Side-chain substitutions in a minibinder modeled against CDC14A

A phenylalanine on a loop of the target stands out at this site, where side chains from both ends of the starting binder gather around its ring. The target is isoform 4 of the dual specificity protein phosphatase CDC14A, and the binder is a 64-residue miniprotein with three helices. All complexes described here are models, and every binding outcome is a prediction drawn from them rather than a measurement.

Target sequence: MAAESGELIGACEFMKDRLYFATLRNRPKSTVNTHYFSIDEELVYENFYADFGPLNLAMVYRYCCKLNKKLKSYSLSRKKIVHYTCFDQRKRANAAFLIGAYAVIYLKKTPEEAYRALLSGSNPPYLPFRDASFGNCTYNLTILDCLQGIRKGLQHGFFDFETFDVDEYEHYEVILFTPLKPTFLISKSIM

Starting binder sequence: EEFSEKDLLALGELMMGPRFKELLAKYKKKKEEEDDDDEVKEEFRKEIEKEFEKIKKKIQKKDN

Computed backbone of the complex, before any changes:
Amino acid sequence: MAAESGELIGACEFMKDRLYFATLRNRPKSTVNTHYFSIDEELVYENFYADFGPLNLAMVYRYCCKLNKKLKSYSLSRKKIVHYTCFDQRKRANAAFLIGAYAVIYLKKTPEEAYRALLSGSNPPYLPFRDASFGNCTYNLTILDCLQGIRKGLQHGFFDFETFDVDEYEHYEVILFTPLKPTFLISKSIM
Amino acid sequence: EEFSEKDLLALGELMMGPRFKELLAKYKKKKEEEDDDDEVKEEFRKEIEKEFEKIKKKIQKKDN
């Protein structure tokens, strides 16, 4: 699944001639034919220890909204859209998870199909997400594990992005985190 | 079809925030103390599903 430009050689294709995921060494410049974007500095995981992801359901929702807006944008309608990330293993794992989740939720791919797309081309393996346990990690979650979890949540009606209230979810997180703020956790901004 | 342990862990990380850390600590402690991993796993599954229903009620708009 090779792209047209040298920077897209080996990129993962999610929609033919339209949506790609790429790991790039340098920040690309958008062209008349290609729109590049990254969420690496926008959707940032808040760790408790050495954990680095997966990004939570609110971040997945916000990503999907951003990508849907780009795909429906008049000014981008004739361009390839490329979600790019860097070679930082932690950022790359989260970025890949986000577009994989989009594929499961909106492109109606199975977790296995979405994961296969992420492994296409010459892409190195993705770093599994470690848990937030202090000291030794007690479990790891691969991107595939997380995509399978999303599918299960959708199938069982635990969430539905058509009715998802992201502000209420983030408010709920703040309420639960604040009362459970033990001496062992470092508080982030509540506001 | 059924929730695997990995499904529950993934959904916990995605949906529950600090509550999942508390439930995970209980599960790990029981797993170390019990000699029936299947019973402990099923108890954990039930607790997680109960918490998912609470979260669902709080984060989904009533559109219909």

That phenylalanine is target Phe158. The site also takes in target Tyr139, a helix running past Asp145 and Lys152, a largely hydrophobic patch around Pro54 and Leu57, and a helix carrying Tyr169 and Tyr172. Substitutions always refer to the binder. Each variant is made from and compared with the current lead, initially the starting design.

1. The variant combines p.Leu9Ala in helix 1 with p.Lys58Met in helix 3. Leu9 rests against target Tyr139, and Lys58 lies along target Tyr172. The pair is strongly disfavored by the calculation, and the starting design remains the current lead. No reliable binding arrangement emerges, so the new side chains have no contacts to interpret. Alanine may leave too little hydrocarbon against the tyrosine ring, but its effect cannot be separated from that of the methionine.

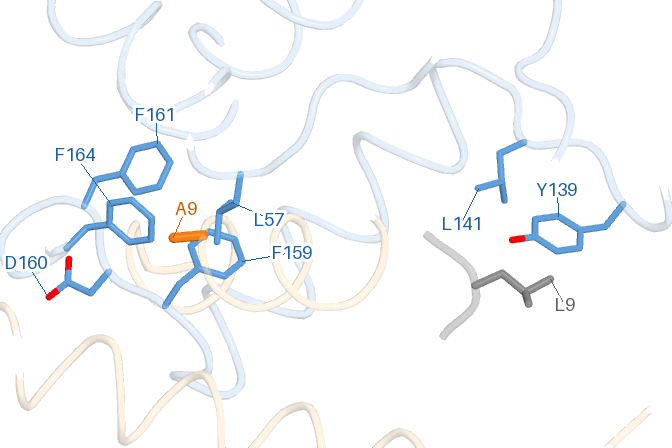
Substitution p.Leu9Ala overlaid on the lead's pose near target Tyr139 and Leu141, with the old side chain in gray, the new one in orange and target residues in blue. Each close-up shows one of several predicted models, with close polar atoms joined by dashes; some don't hold up in repeat predictions, and the text doesn't count them.

2. Here p.Leu9Phe accompanies p.Asp63Ser. Leu9 contacts target Tyr139, whereas Asp63, in the C-terminal tail, has no consistent partner. The calculation disfavors this variant by a wide margin, and neither substitution is kept. The placement of the binder is uncertain. A rigid ring may fit position 9 less well than leucine does, although a contribution from the tail is not excluded.

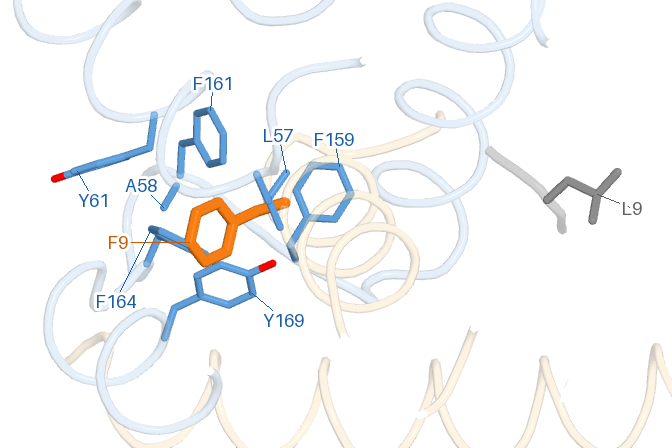
Substitution p.Leu9Phe overlaid on the lead's pose, with target Leu57, Tyr61, Phe159 and Phe161.

3. The single substitution p.Lys56Tyr replaces a helix 3 lysine that lies against target Gly157 and Phe158 and hydrogen bonds to the Gly157 backbone. Tyrosine is heavily disfavored and is dropped. The model does not settle on a dependable complex. Lysine can lay a flexible hydrocarbon chain along a ring while its amine reaches a backbone carbonyl, and a broad, stiff tyrosine probably cannot follow this loop in the same way.

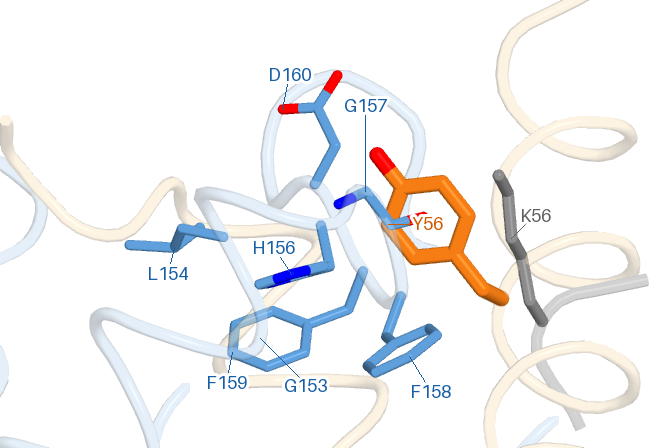
Substitution p.Lys56Tyr overlaid on the lead's pose, beside target Gly157, Phe158 and Phe159.

4. In p.Phe3His, the residue replaced sits in the N-terminal loop and nestles among target Lys152, His156 and Phe158. The change is disfavored by the calculation, leaving the current lead in place. No trustworthy pose is obtained. Histidine keeps a flat ring but is smaller and more polar, which suggests that this surface calls for the hydrophobic bulk of phenylalanine.

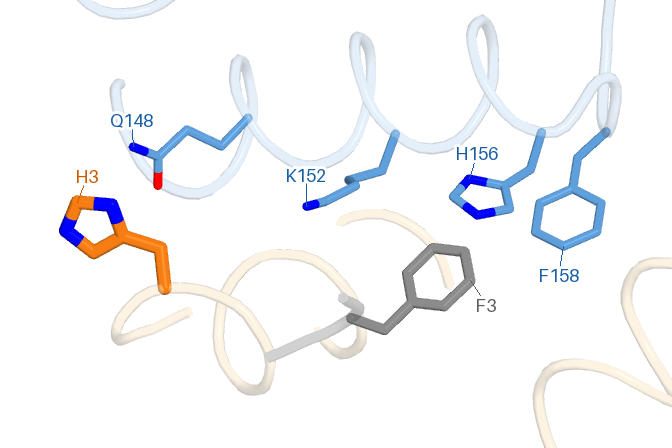
Substitution p.Phe3His overlaid on the lead's pose, among target Lys152, His156 and Phe158.

5. The substitution p.Lys58Ile alters the helix 3 residue that lies along target Tyr172. The calculation favors it, and this variant becomes the current lead. Ile58 keeps the Tyr172 contact. Elsewhere, binder Lys28 gains a salt bridge to target Asp131 and binder Glu53 meets target Phe158, while the backbone hydrogen bond from binder Glu2 to target Lys152 and the contact of binder Met15 with target Phe159 disappear. A compact, branched hydrocarbon plausibly suits the tyrosine ring better than a mobile charged chain, though the distant adjustments may also contribute.

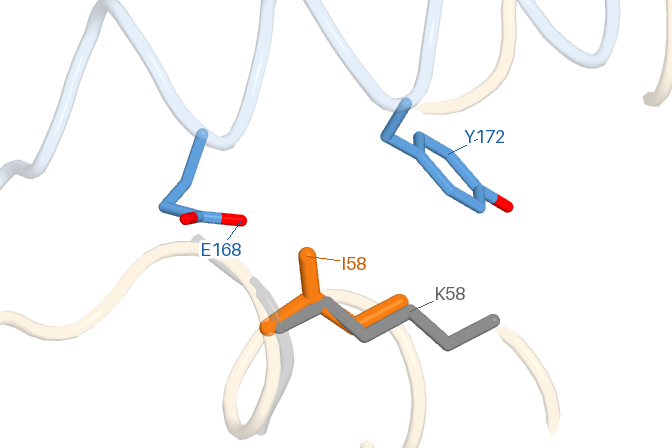
Substitution p.Lys58Ile with target Glu168 and Tyr172.

6. This variant carries p.Glu2Tyr and p.Leu11Thr. Glu2 only grazes target Lys152, while Leu11, in helix 1, covers target Gly149 and Gly153. Together they are sharply disfavored, and both are discarded. The binder has no well-defined position in the model. Glycines leave a shallow hollow on a helix face that leucine can fill and a short, polar threonine may not, but the tyrosine could also be responsible.

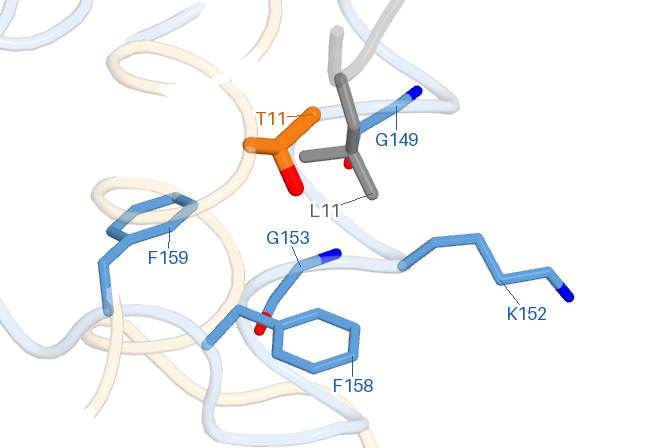
Substitution p.Leu11Thr overlaid on the lead's pose, near target Gly149, Lys152 and Gly153.

7. Neighbors in helix 1 change together in p.Glu13Lys and p.Leu14Ile. Glu13 touches target Pro54 and hydrogen bonds to target Tyr139. Leu14 sits against target Pro54, Phe97 and Ile150, and its backbone hydrogen bonds to target Leu57 and Tyr169. The pair is favored by the calculation and joins Ile58 in the current lead. Lys13 gives up the Tyr139 bond but forms a salt bridge with target Asp51 and hydrogen bonds to the backbone of target Gly53 and Arg130. Ile14 preserves the leucine's interactions and adds packing against target Leu57 and Cys146. Binder Met15 and Leu24 also gain contacts, with target Leu57 and Asp131 respectively, and binder Lys21 leaves target Phe48. An acid surrounded by backbone carbonyls is a natural site for an amine, and isoleucine may fill the adjacent pocket more closely, but neither effect is isolated.

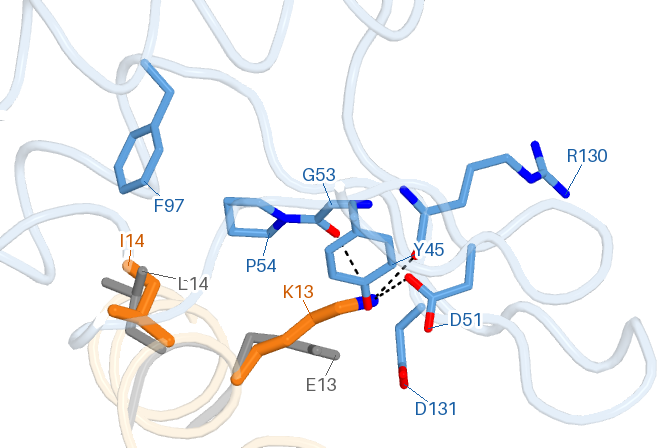
Substitutions p.Glu13Lys and p.Leu14Ile with target Asp51, Gly53, Pro54, Phe97 and Arg130.

8. The substitutions p.Glu1Asp and p.Gln60Asn each shorten a side chain near one end of the binder. Glu1 has no stable target contact, and Gln60 brushes target Asp160 and Thr163. The calculation is essentially indifferent, so the current lead stands. Asp1 makes a backbone hydrogen bond to target His156 and Asn60 bonds to target Thr163, while binder Lys56 loses its bond to target Gly157. These changes may offset one another, or each may simply be worth little.

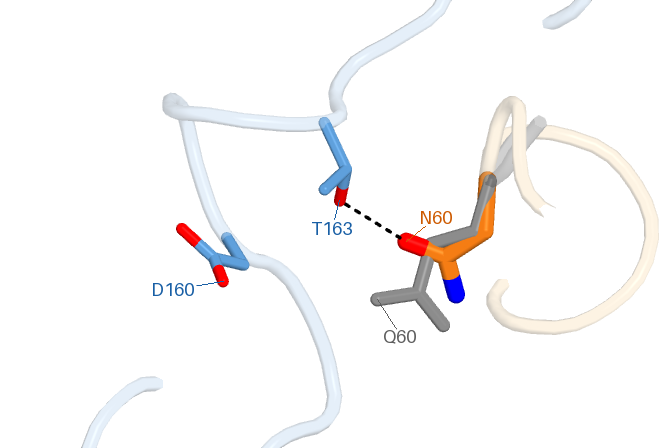
Substitution p.Gln60Asn with target Asp160 and Thr163.

9. Helix 1 receives p.Leu9Phe and p.Met16Phe. Leu9 leans on target Tyr139, and Met16 makes only a glancing contact with target Tyr169. This combination is disfavored by the calculation and is not retained. Phe9 still meets Tyr139, Phe16 remains marginal to Tyr169, and binder Lys61 gains packing against target Thr163. The larger rings find no new partners, and the contacts do not explain the decline.

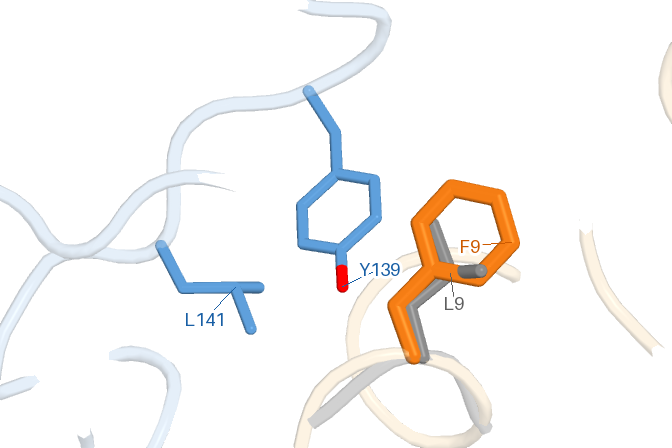
Substitution p.Leu9Phe with target Tyr139 and Leu141.

10. The variant pairs p.Ile14Trp with p.Ile59Gln. Ile14 occupies the pocket formed by target Pro54, Leu57, Phe97, Cys146 and Ile150. Ile59, in helix 3, rests against target Phe164 and Tyr169 and shares a backbone hydrogen bond with target Asp165. The calculation strongly disfavors the pair, and both isoleucines stay. No credible complex is produced. Tryptophan is probably too large for a pocket that accepts leucine or isoleucine, and glutamine brings a polar amide to an aromatic surface. Either could account for the result.

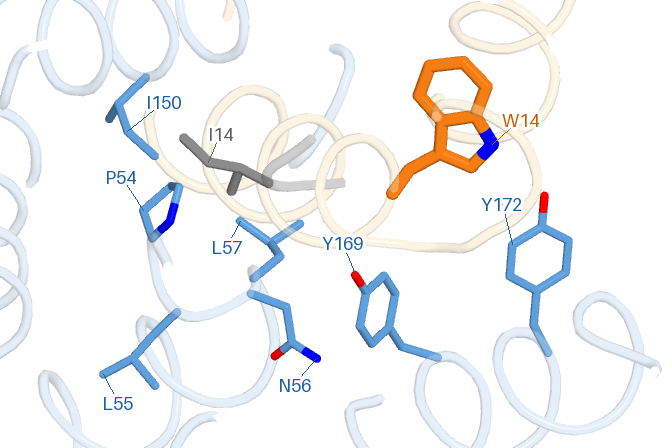
Substitution p.Ile14Trp overlaid on the lead's pose, among target Pro54, Leu57, Ile150 and Tyr169.

11. The substitution p.Glu1Asp now appears alone, at a position with no lasting target contact. It is neither favored nor disfavored to any clear degree, and Glu1 is kept. Asp1 again forms a backbone hydrogen bond to target His156. The charge is unchanged and a bond of this kind needs no particular side chain, which may explain the lack of effect.

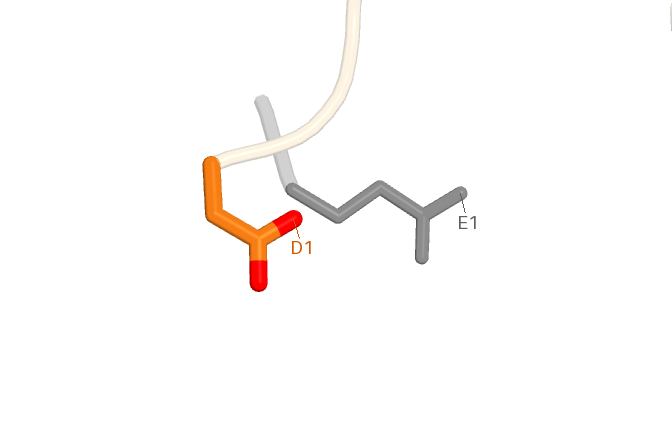
Substitution p.Glu1Asp, with no target residue near enough to be drawn.

12. In this variant p.Leu9Tyr is combined with p.Lys56Leu. Leu9 contacts target Tyr139, and Lys56 spans target Gly157 and Phe158 with a hydrogen bond to the glycine backbone. The two are disfavored by the calculation, and the current lead is unchanged. Tyr9 remains against Tyr139, while Leu56 keeps Phe158 but loses Gly157 entirely. Binder Leu24 also leaves target Asp131, and binder Lys61 reaches target Phe164. Leucine lacks the reach and amine of lysine, a plausible cost given the result with Tyr56, although the ring at position 9 may share the responsibility.

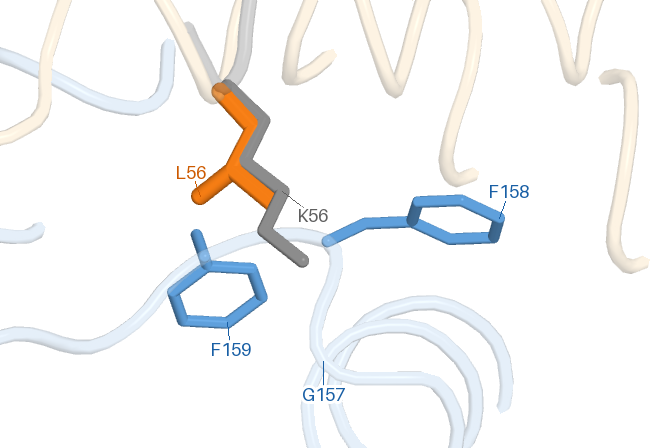
Substitution p.Lys56Leu with target Gly157, Phe158 and Phe159.

13. The substitutions are p.Phe3Arg and p.Pro18Ala. Phe3 lies among target Lys152, His156 and Phe158, and Pro18, in helix 2, touches target Phe177. The calculation disfavors the variant, so neither is carried forward. Ala18 retains Phe177, but Arg3 abandons the phenylalanine's partners and hydrogen bonds to target Gln148. Binder Asp7, Ala10 and Leu11 pick up target Gln148, Cys146 and Lys152 respectively, while binder Lys6 loses its salt bridge to target Asp145. Loss of hydrophobic packing at position 3 would agree with the histidine result, though removing the proline may matter too.

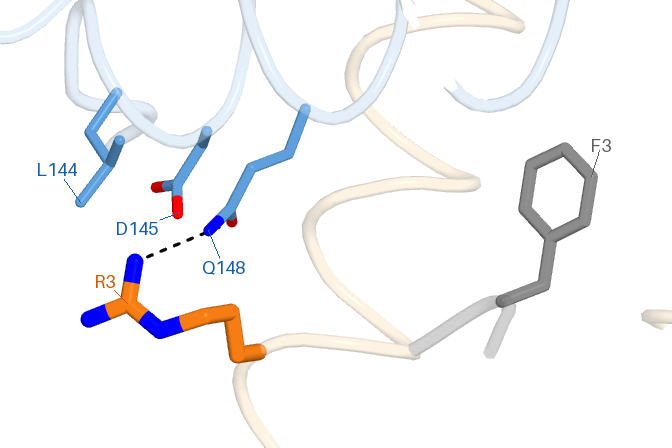
Substitution p.Phe3Arg, with the earlier binder overlaid on the new pose, near target Leu144, Asp145 and Gln148.

14. Here p.Phe3Asn is joined by p.Ile59Glu. Phe3 contacts target Lys152, His156 and Phe158, while Ile59 contacts target Phe164 and Tyr169 and bonds to the Asp165 backbone. The variant is disfavored by a large margin and is set aside. Asn3 has no regular partner, and Glu59 keeps only Phe164. Helix 1 gains the same contacts as in variant 13, but binder Glu53 and Lys56 both leave target Phe158, and Lys56 also leaves Gly157. Polar residues at both positions appear to loosen the hold around Phe158, and Glu59 may also be repelled by target Asp165.

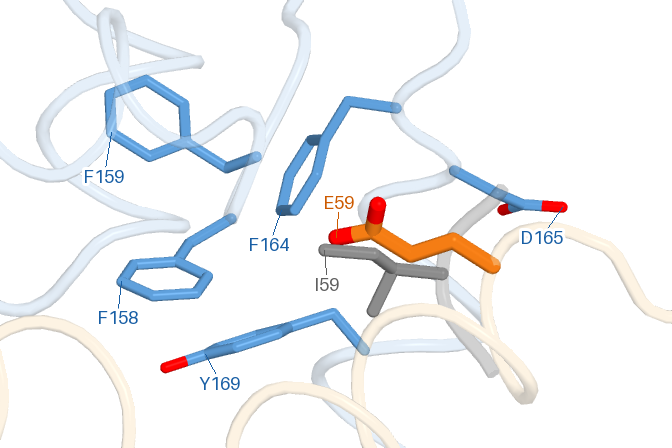
Substitution p.Ile59Glu with target Phe164, Asp165 and Tyr169.

15. Helix 1 is altered by p.Lys6Tyr and p.Asp7Glu. Lys6 forms a salt bridge with target Asp145 and a hydrogen bond to the backbone of target Asn140, and Asp7 touches target Lys152. This pair is favored by the calculation and enters the current lead. Tyr6 exchanges the lysine's polar bonds for packing against target Tyr139, Leu141 and Asp145. Glu7 extends along target Gln148 and Gly149 and forms a salt bridge with Lys152. Binder Glu5 now hydrogen bonds to target Tyr139, binder Ala10 shifts from target Leu141 to Cys146, and binder Leu11 loses target Gly153. Broader packing by the ring and the longer reach of the acid are both plausible causes, and their shares are unknown.

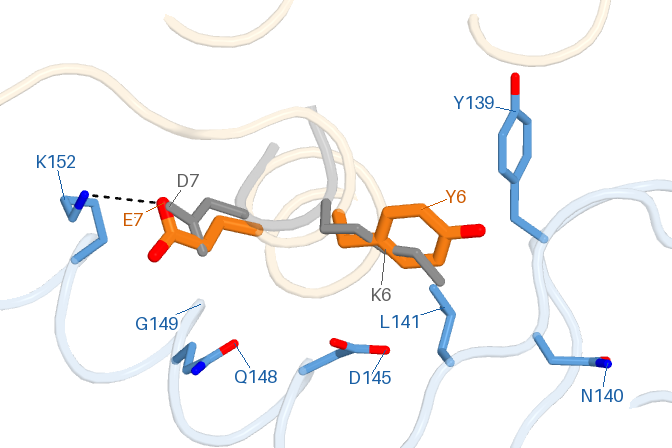
Substitutions p.Lys6Tyr and p.Asp7Glu with target Tyr139, Leu141, Asp145, Gln148 and Lys152.

Variant 15 is the best design overall, carrying p.Lys6Tyr, p.Asp7Glu, p.Glu13Lys, p.Leu14Ile and p.Lys58Ile. The calculation strongly favors it over the starting design and models its interface with confidence.

Final binder sequence: EEFSEYELLALGKIMMGPRFKELLAKYKKKKEEEDDDDEVKEEFRKEIEKEFEKIKKIIQKKDN

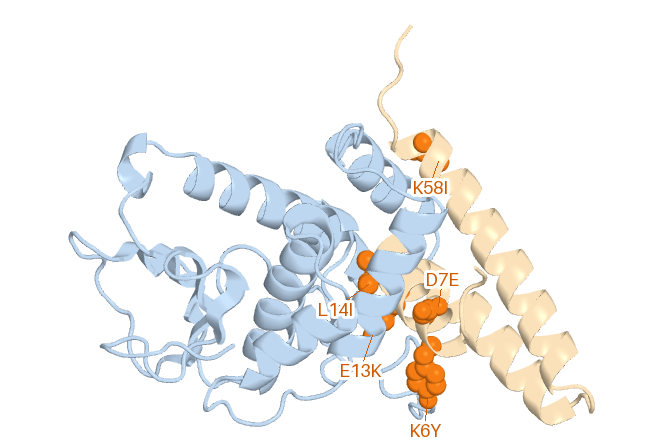
The whole final complex, with the target in pale blue, the binder in pale orange and the side chains that differ from the start as orange spheres.

The predictions favor a binder that covers this target's hydrophobic patches with closely fitted side chains. Binder Phe3 and Lys56 flank target Phe158, and tests of each alone support a hydrophobic ring at position 3 and a long, flexible amine at 56. Isoleucine at 58 is preferred to lysine against target Tyr172. Evidence from paired substitutions points to isoleucine at 14 in the pocket by target Leu57 and Phe97, isoleucine at 59 against target Phe164 and Tyr169, leucine at 11 over target Gly149, and Tyr6 with Leu9 around target Tyr139. It also supports complementary charges, with binder Lys13 facing target Asp51 and binder Glu7 facing target Lys152.

The predictions argue against polar residues at binder position 3 and tyrosine at 56. Less certainly, because they occur only in pairs, they discourage polar residues at 11 and 59, tryptophan at 14, leucine at 56, and either alanine or an aromatic ring at 9. Shortening the polar side chains at positions 1 and 60 makes little predicted difference.